The target is the UPF0235 protein Pyrfu_0569 from Pyrolobus fumarii.

Target sequence: MSMEEKIRSILEKHVYDGPGYVDIIVYVKPEQRESKLVLEGDDLVFHTVEPDVAGRPNADLVRYLAQLLNIPTSRVEVVYGTRDTTKRVRIYEVDRDTVIEALVKVLASSEESS

Starting binder: MEEKLEKLFEKNYEKAKDLIDEAKEKGEIDIGKLNGIYDGGQADAVLFREEVEDPEDVKDTLDELEERAKNYENLISEILVAVVRFFKFAMQ

All structures here, and every gain, loss or tie, come from computation rather than measurement.

## Trial 1: position 30

D30W made a far poorer predicted binder than the starting design, the first baseline. The binder's D30, in a loop, had hydrogen-bonded to Y80 on a target strand. With tryptophan there, the binder could not be placed reliably, perhaps because a bulky ring cannot replace a small hydrogen-bond acceptor.

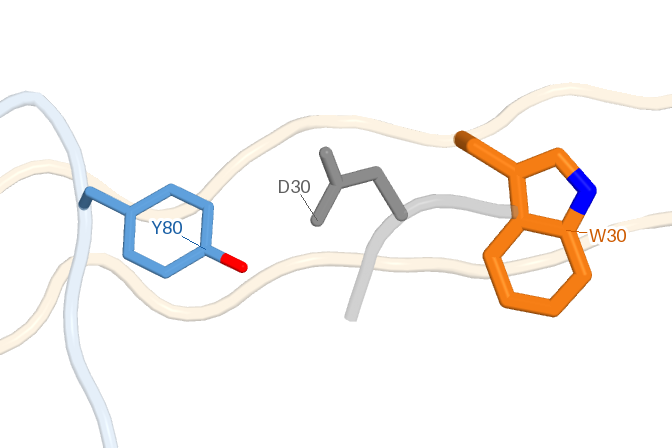
D30W by target Y80, overlaid on the earlier pose, with the old side chain gray, the new one orange and target residues blue. The close-ups each come from a single predicted structure, whose polar contacts are dashed; the text counts only contacts that most of the models share.

## Trial 2: position 40

G40W also gave a much poorer predicted binder. Glycine, in the binder's helix 2, had only grazed target V78, whereas tryptophan lay against E77 and V78. The added contact does not explain the loss, though the rigid ring may have been too large for the space.

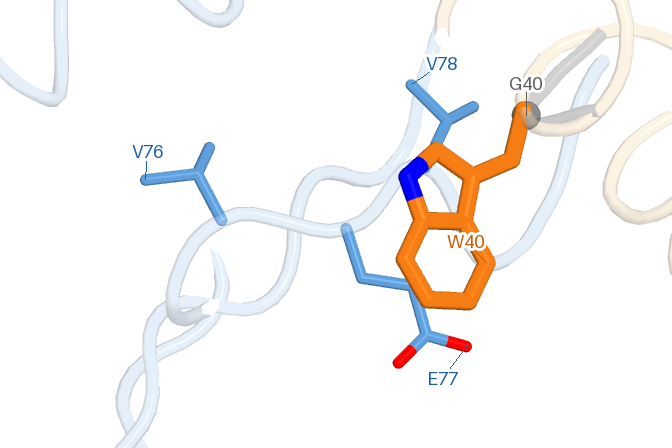
G40W with target V76, E77 and V78.

## Trial 3: positions 15, 30 and 36

With K15W+D30N+G36P, the design was a far poorer predicted binder. Previously, K15 in binder helix 1 had a salt bridge to target E77, D30 bonded to Y80, and G36 in helix 2 skimmed target V78 through G81. No dependable complex emerged. Proline tends to disrupt helices, but the two lost charges could also have mattered.

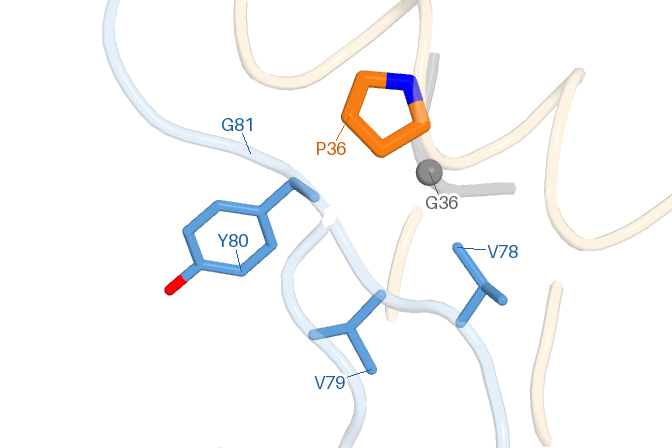
G36P beside target V78, V79, Y80 and G81.

## Trial 4: positions 33, 42 and 46

K33R+Q42G+V46E produced a better predicted binder and became the baseline. All three sit in binder helix 2. R33 rested on target Y80 as lysine had, and E46 kept valine's contacts with target G55, R56 and A59. Position 42 gave up its packing against target A54 and just brushed G55, while the binder's D39 gained packing against target K87.

Arginine's flat end suits an aromatic neighbor, and glutamate may complement the positive R56, although no salt bridge appeared. The gain cannot be assigned to any one edit.

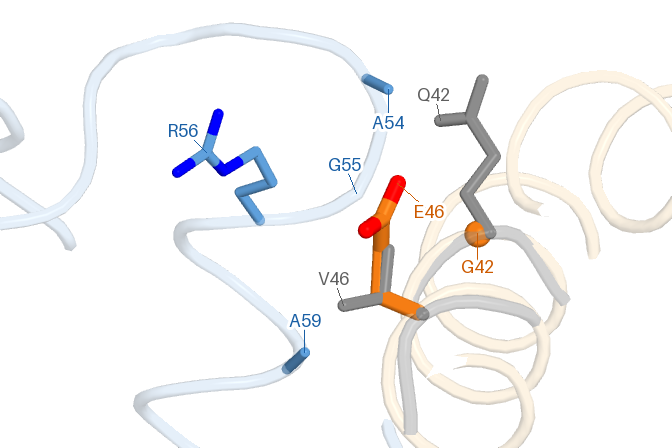
V46E and Q42G with target A54, G55, R56 and A59.

## Trial 5: positions 33, 36 and 42

R33V+G36D+G42N left a much poorer predicted binder. Its placement was uncertain, so no new contacts could be read. Valine shortened the side chain that had covered target Y80, and both glycines gained side chains. Aspartate at 36 may have crowded target V78 through G81, but it was not tested alone.

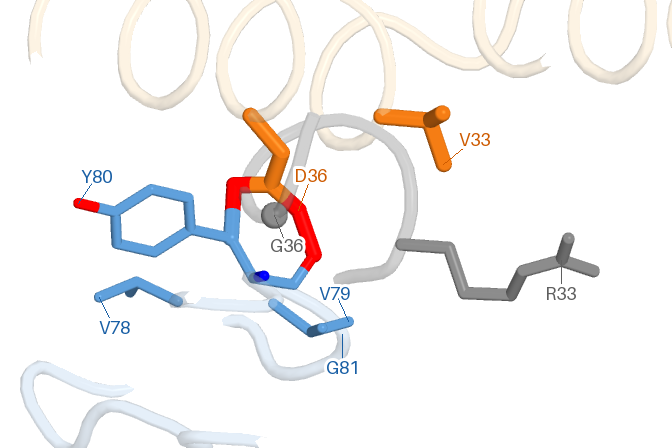
G36D and R33V near target V78, V79, Y80 and G81.

## Trial 6: positions 15, 39 and 50

A far poorer predicted binder came from K15E+D39H+E50H. The binder's K15, D39 and E50 had formed salt bridges with target E77, K87 and R63, respectively. Reversing one charge and largely neutralizing two probably spoiled that complementarity, and no trustworthy pose remained.

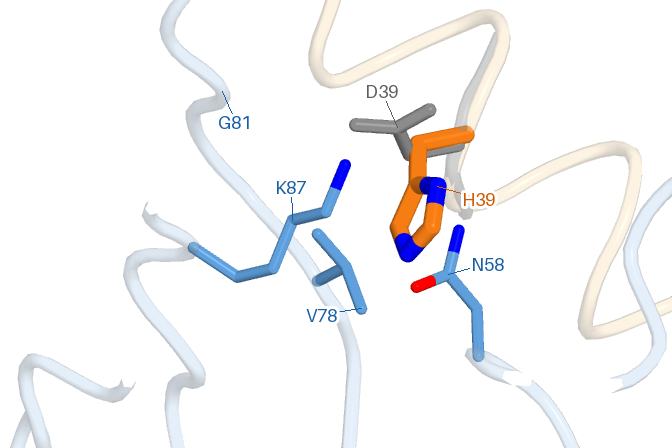
D39H overlaid on the earlier pose, with target N58, V78, G81 and K87.

## Trial 7: positions 15, 33 and 47

The K15R+R33L+L47F variant was a much poorer predicted binder. Yet R15 kept the salt bridge to target E77, and L33 still met target Y80. F47, in helix 2, retained leucine's contacts with target A59, V62 and R63 and added T73. These contacts do not account for the drop.

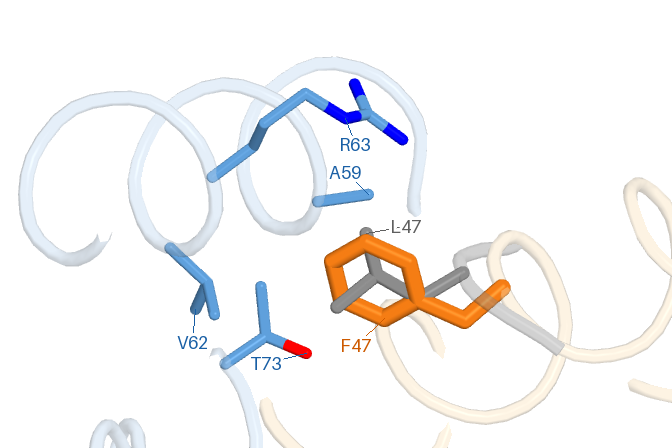
L47F with target A59, V62, R63 and T73.

## Trial 8: position 35

N35D was a poorer predicted binder. Asparagine, in binder helix 2, had both touched target G81 and hydrogen-bonded to its backbone. Aspartate kept the touch but lost the bond. The likely reason is that an amide can donate a hydrogen bond to a backbone carbonyl, while a charged carboxylate cannot.

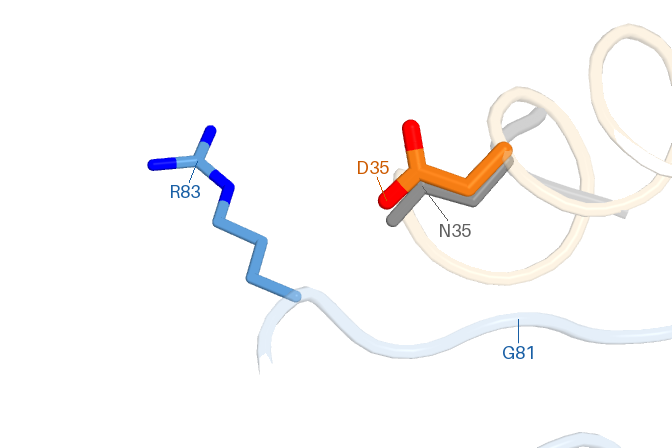
N35D near target G81 and R83.

## Trial 9: position 43

A43I turned the design into a far poorer predicted binder. The alanine in binder helix 2 had nestled against N58 and A59 on a target helix. Isoleucine yielded no reliable arrangement, suggesting that the helices approach too closely for a branched side chain.

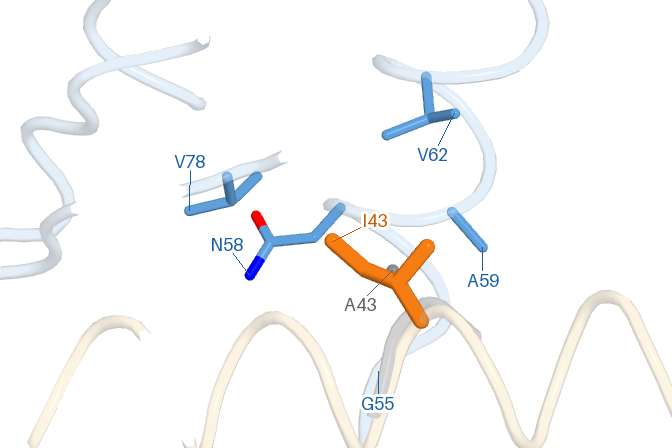
A43I among target G55, N58, A59, V62 and V78.

## Trial 10: position 39

After D39G, the design was a much poorer predicted binder and had no convincing pose. The aspartate had leaned on target V78 and K87 and formed a salt bridge with the latter. Glycine offers neither charge nor side-chain packing and can loosen a helix, so D39 looked like an anchor.

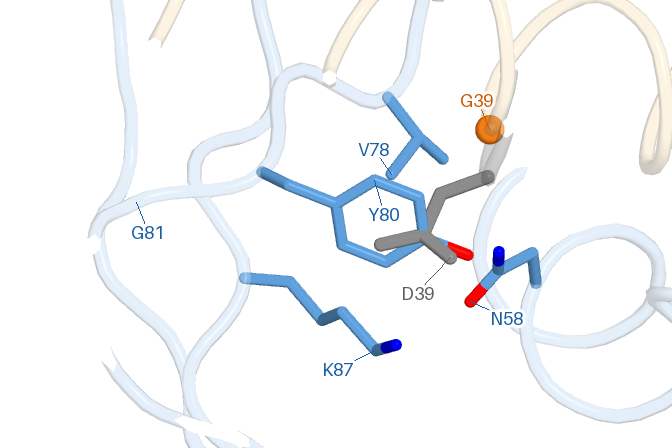
D39G with target N58, V78, Y80, G81 and K87.

## Trial 11: position 50

E50A was about as good a predicted binder as the baseline, which stayed in place. Alanine lost the salt bridge to target R63 and made no lasting contact, while F89 in binder helix 4 picked up target A54. Either the bridge contributed little or the new contact offset its loss.

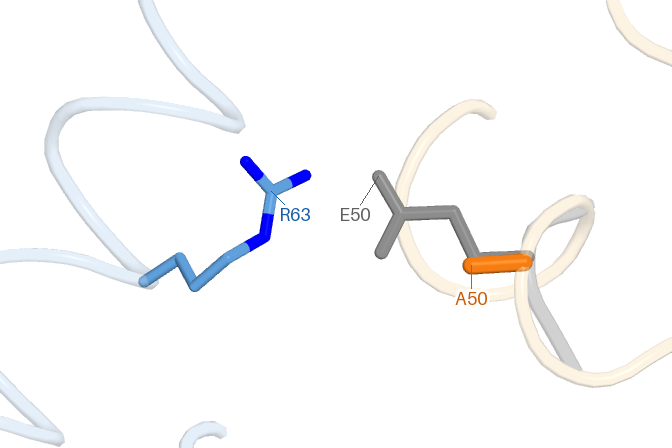
E50A opposite target R63.

## Trial 12: position 40

G40M gave a better predicted binder and was carried forward as the baseline. Where glycine had hardly reached target V78, methionine packed against V62, E77 and V78, spanning a target helix and strand. Its flexible, unbranched chain probably fitted a hydrophobic gap that glycine left empty and tryptophan overfilled.

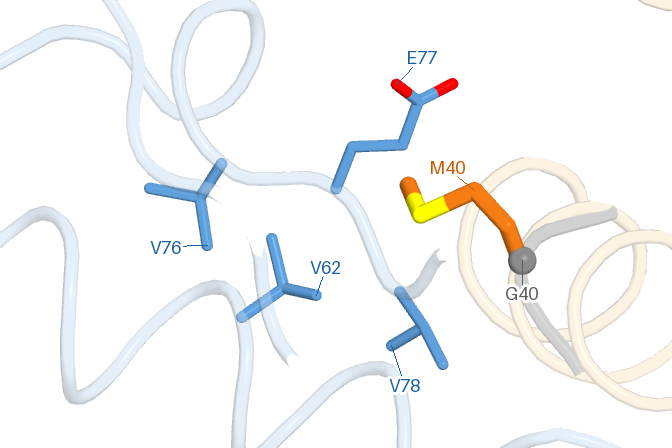
G40M with target V62, V76, E77 and V78.

## Trial 13: positions 11, 39 and 50

K11E+D39L+E50D resulted in a far poorer predicted binder, with no settled pose. In the baseline, binder K11 only grazed target E77, and E50 paired with R63. D39 now also hydrogen-bonded to target N58, besides contacting V78 and K87. Leucine can make neither that bond nor the salt bridge, so D39L is the leading suspect given the D39G result, though the other edits may have contributed.

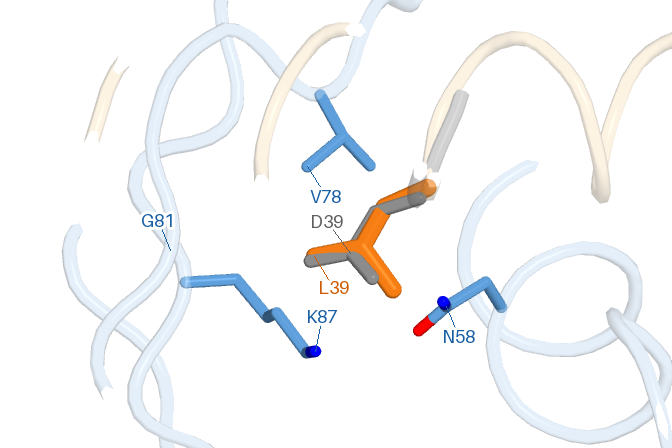
D39L overlaid on the earlier pose, with target N58, V78, G81 and K87.

## Trial 14: position 15

K15Q alone made a much poorer predicted binder. The salt bridge to target E77 vanished, and glutamine found no stable partner. Packing was also lost between binder N35, D39 and E46 and target G81, K87 and A59, respectively. The lysine's charge may therefore help seat the whole interface.

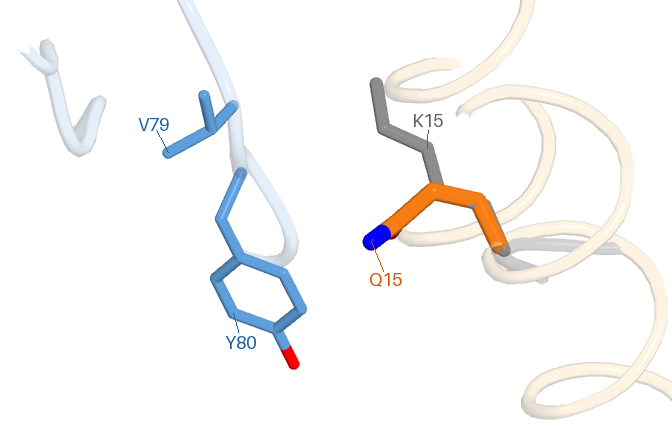
K15Q near target V79 and Y80, with the old binder overlaid on the new pose.

## Trial 15: positions 12, 32 and 36

N12K+G32D+G36S was a far poorer predicted binder. The binder's N12 had made no persistent target contact, G32 had a backbone-to-backbone hydrogen bond with target G81, and G36 lay close to V78 through G81. The variant could not be positioned with confidence. Side chains at the two glycines may have pushed helix 2 off the target strand.

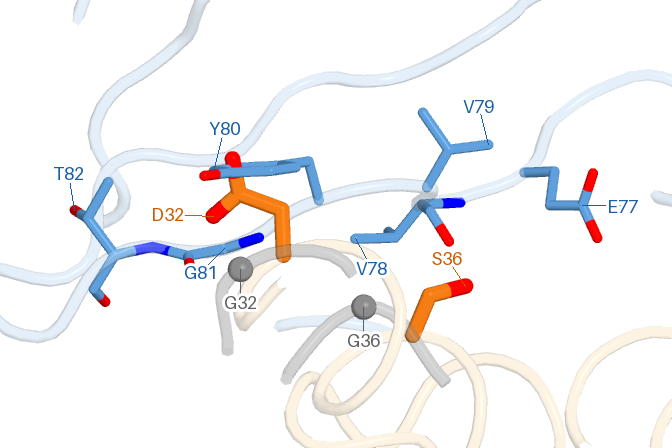
G32D and G36S overlaid on the earlier pose, along target E77 through T82.

## Trial 16: positions 32, 33 and 40

Combining G32E+R33K+M40G gave a much poorer predicted binder. E32 preserved the backbone bond to target G81 and added contacts with Y80 and T82. K33 still lay on Y80, but the binder's D30 lost its hydrogen bond there. Reverting to G40 gave up methionine's packing on target V62, E77 and V78, which probably explains part of the decline.

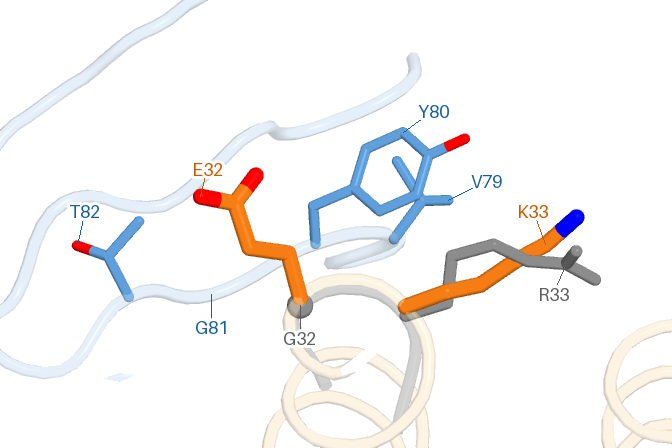
G32E and R33K with target V79, Y80, G81 and T82.

## Trial 17: positions 32, 39 and 43

G32I+D39E+A43I yielded a far poorer predicted binder, with no credible pose. All three side chains grew, at sites that had met target G81 (binder 32), N58, V78 and K87 (binder 39), and N58 and A59 (binder 43). A43I had been very damaging alone, so this says little about whether glutamate could replace D39.

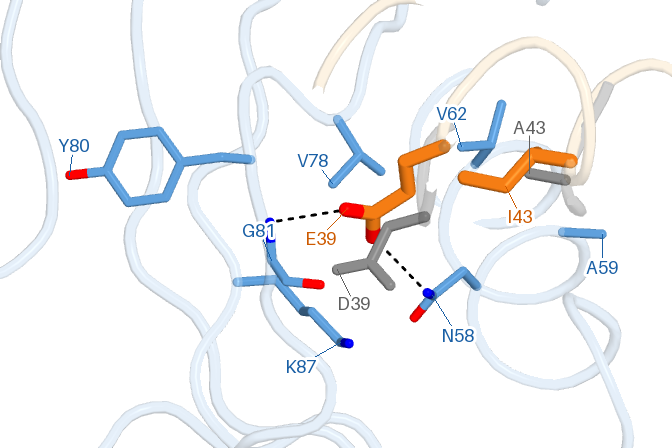
D39E and A43I with target N58, A59, V62, V78, Y80, G81 and K87.

## The overall best design

The best design, from trial 12, carried K33R+G40M+Q42G+V46E. It was a far better predicted binder than the start, with a confidently modelled interface.

Final binder: MEEKLEKLFEKNYEKAKDLIDEAKEKGEIDIGRLNGIYDMGGADAELFREEVEDPEDVKDTLDELEERAKNYENLISEILVAVVRFFKFAMQ

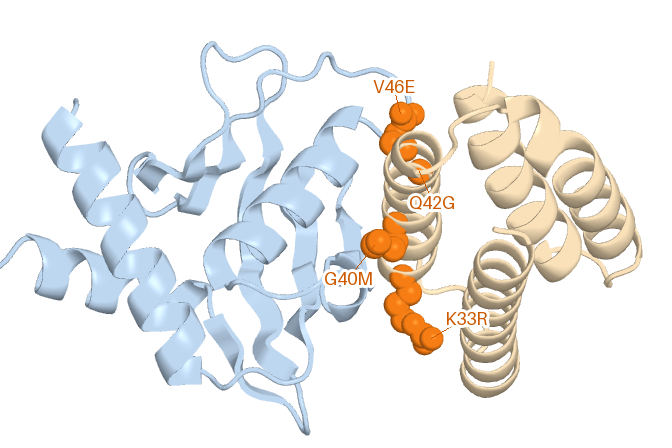
The final complex, with the target pale blue, the binder pale orange and side chains changed from the start as orange spheres.

## What this target wants

The predictions favor a binder whose helix 2 lies along the target's V78 to G81 strand and the helix bearing N58, A59 and V62. Single edits support four polar anchors on the binder: K15 for target E77, D30 for Y80, the N35 amide for the G81 backbone, and D39 for K87 and N58. The salt bridge from binder E50 to target R63 appeared dispensable.

For packing, they favor a flexible hydrophobic methionine at binder position 40 and a small alanine at 43. R33, G42 and E46 were supported only as a set. Keeping G32, G36 and L47 is the cautious choice, since their replacements fared poorly, though always alongside other edits.

The changes to avoid are tryptophan at 30 or 40, isoleucine at 43, aspartate at 35, and loss of charge at 15 or 39. More contact did not by itself make a better predicted binder; the shape of the side chain seemed to matter too.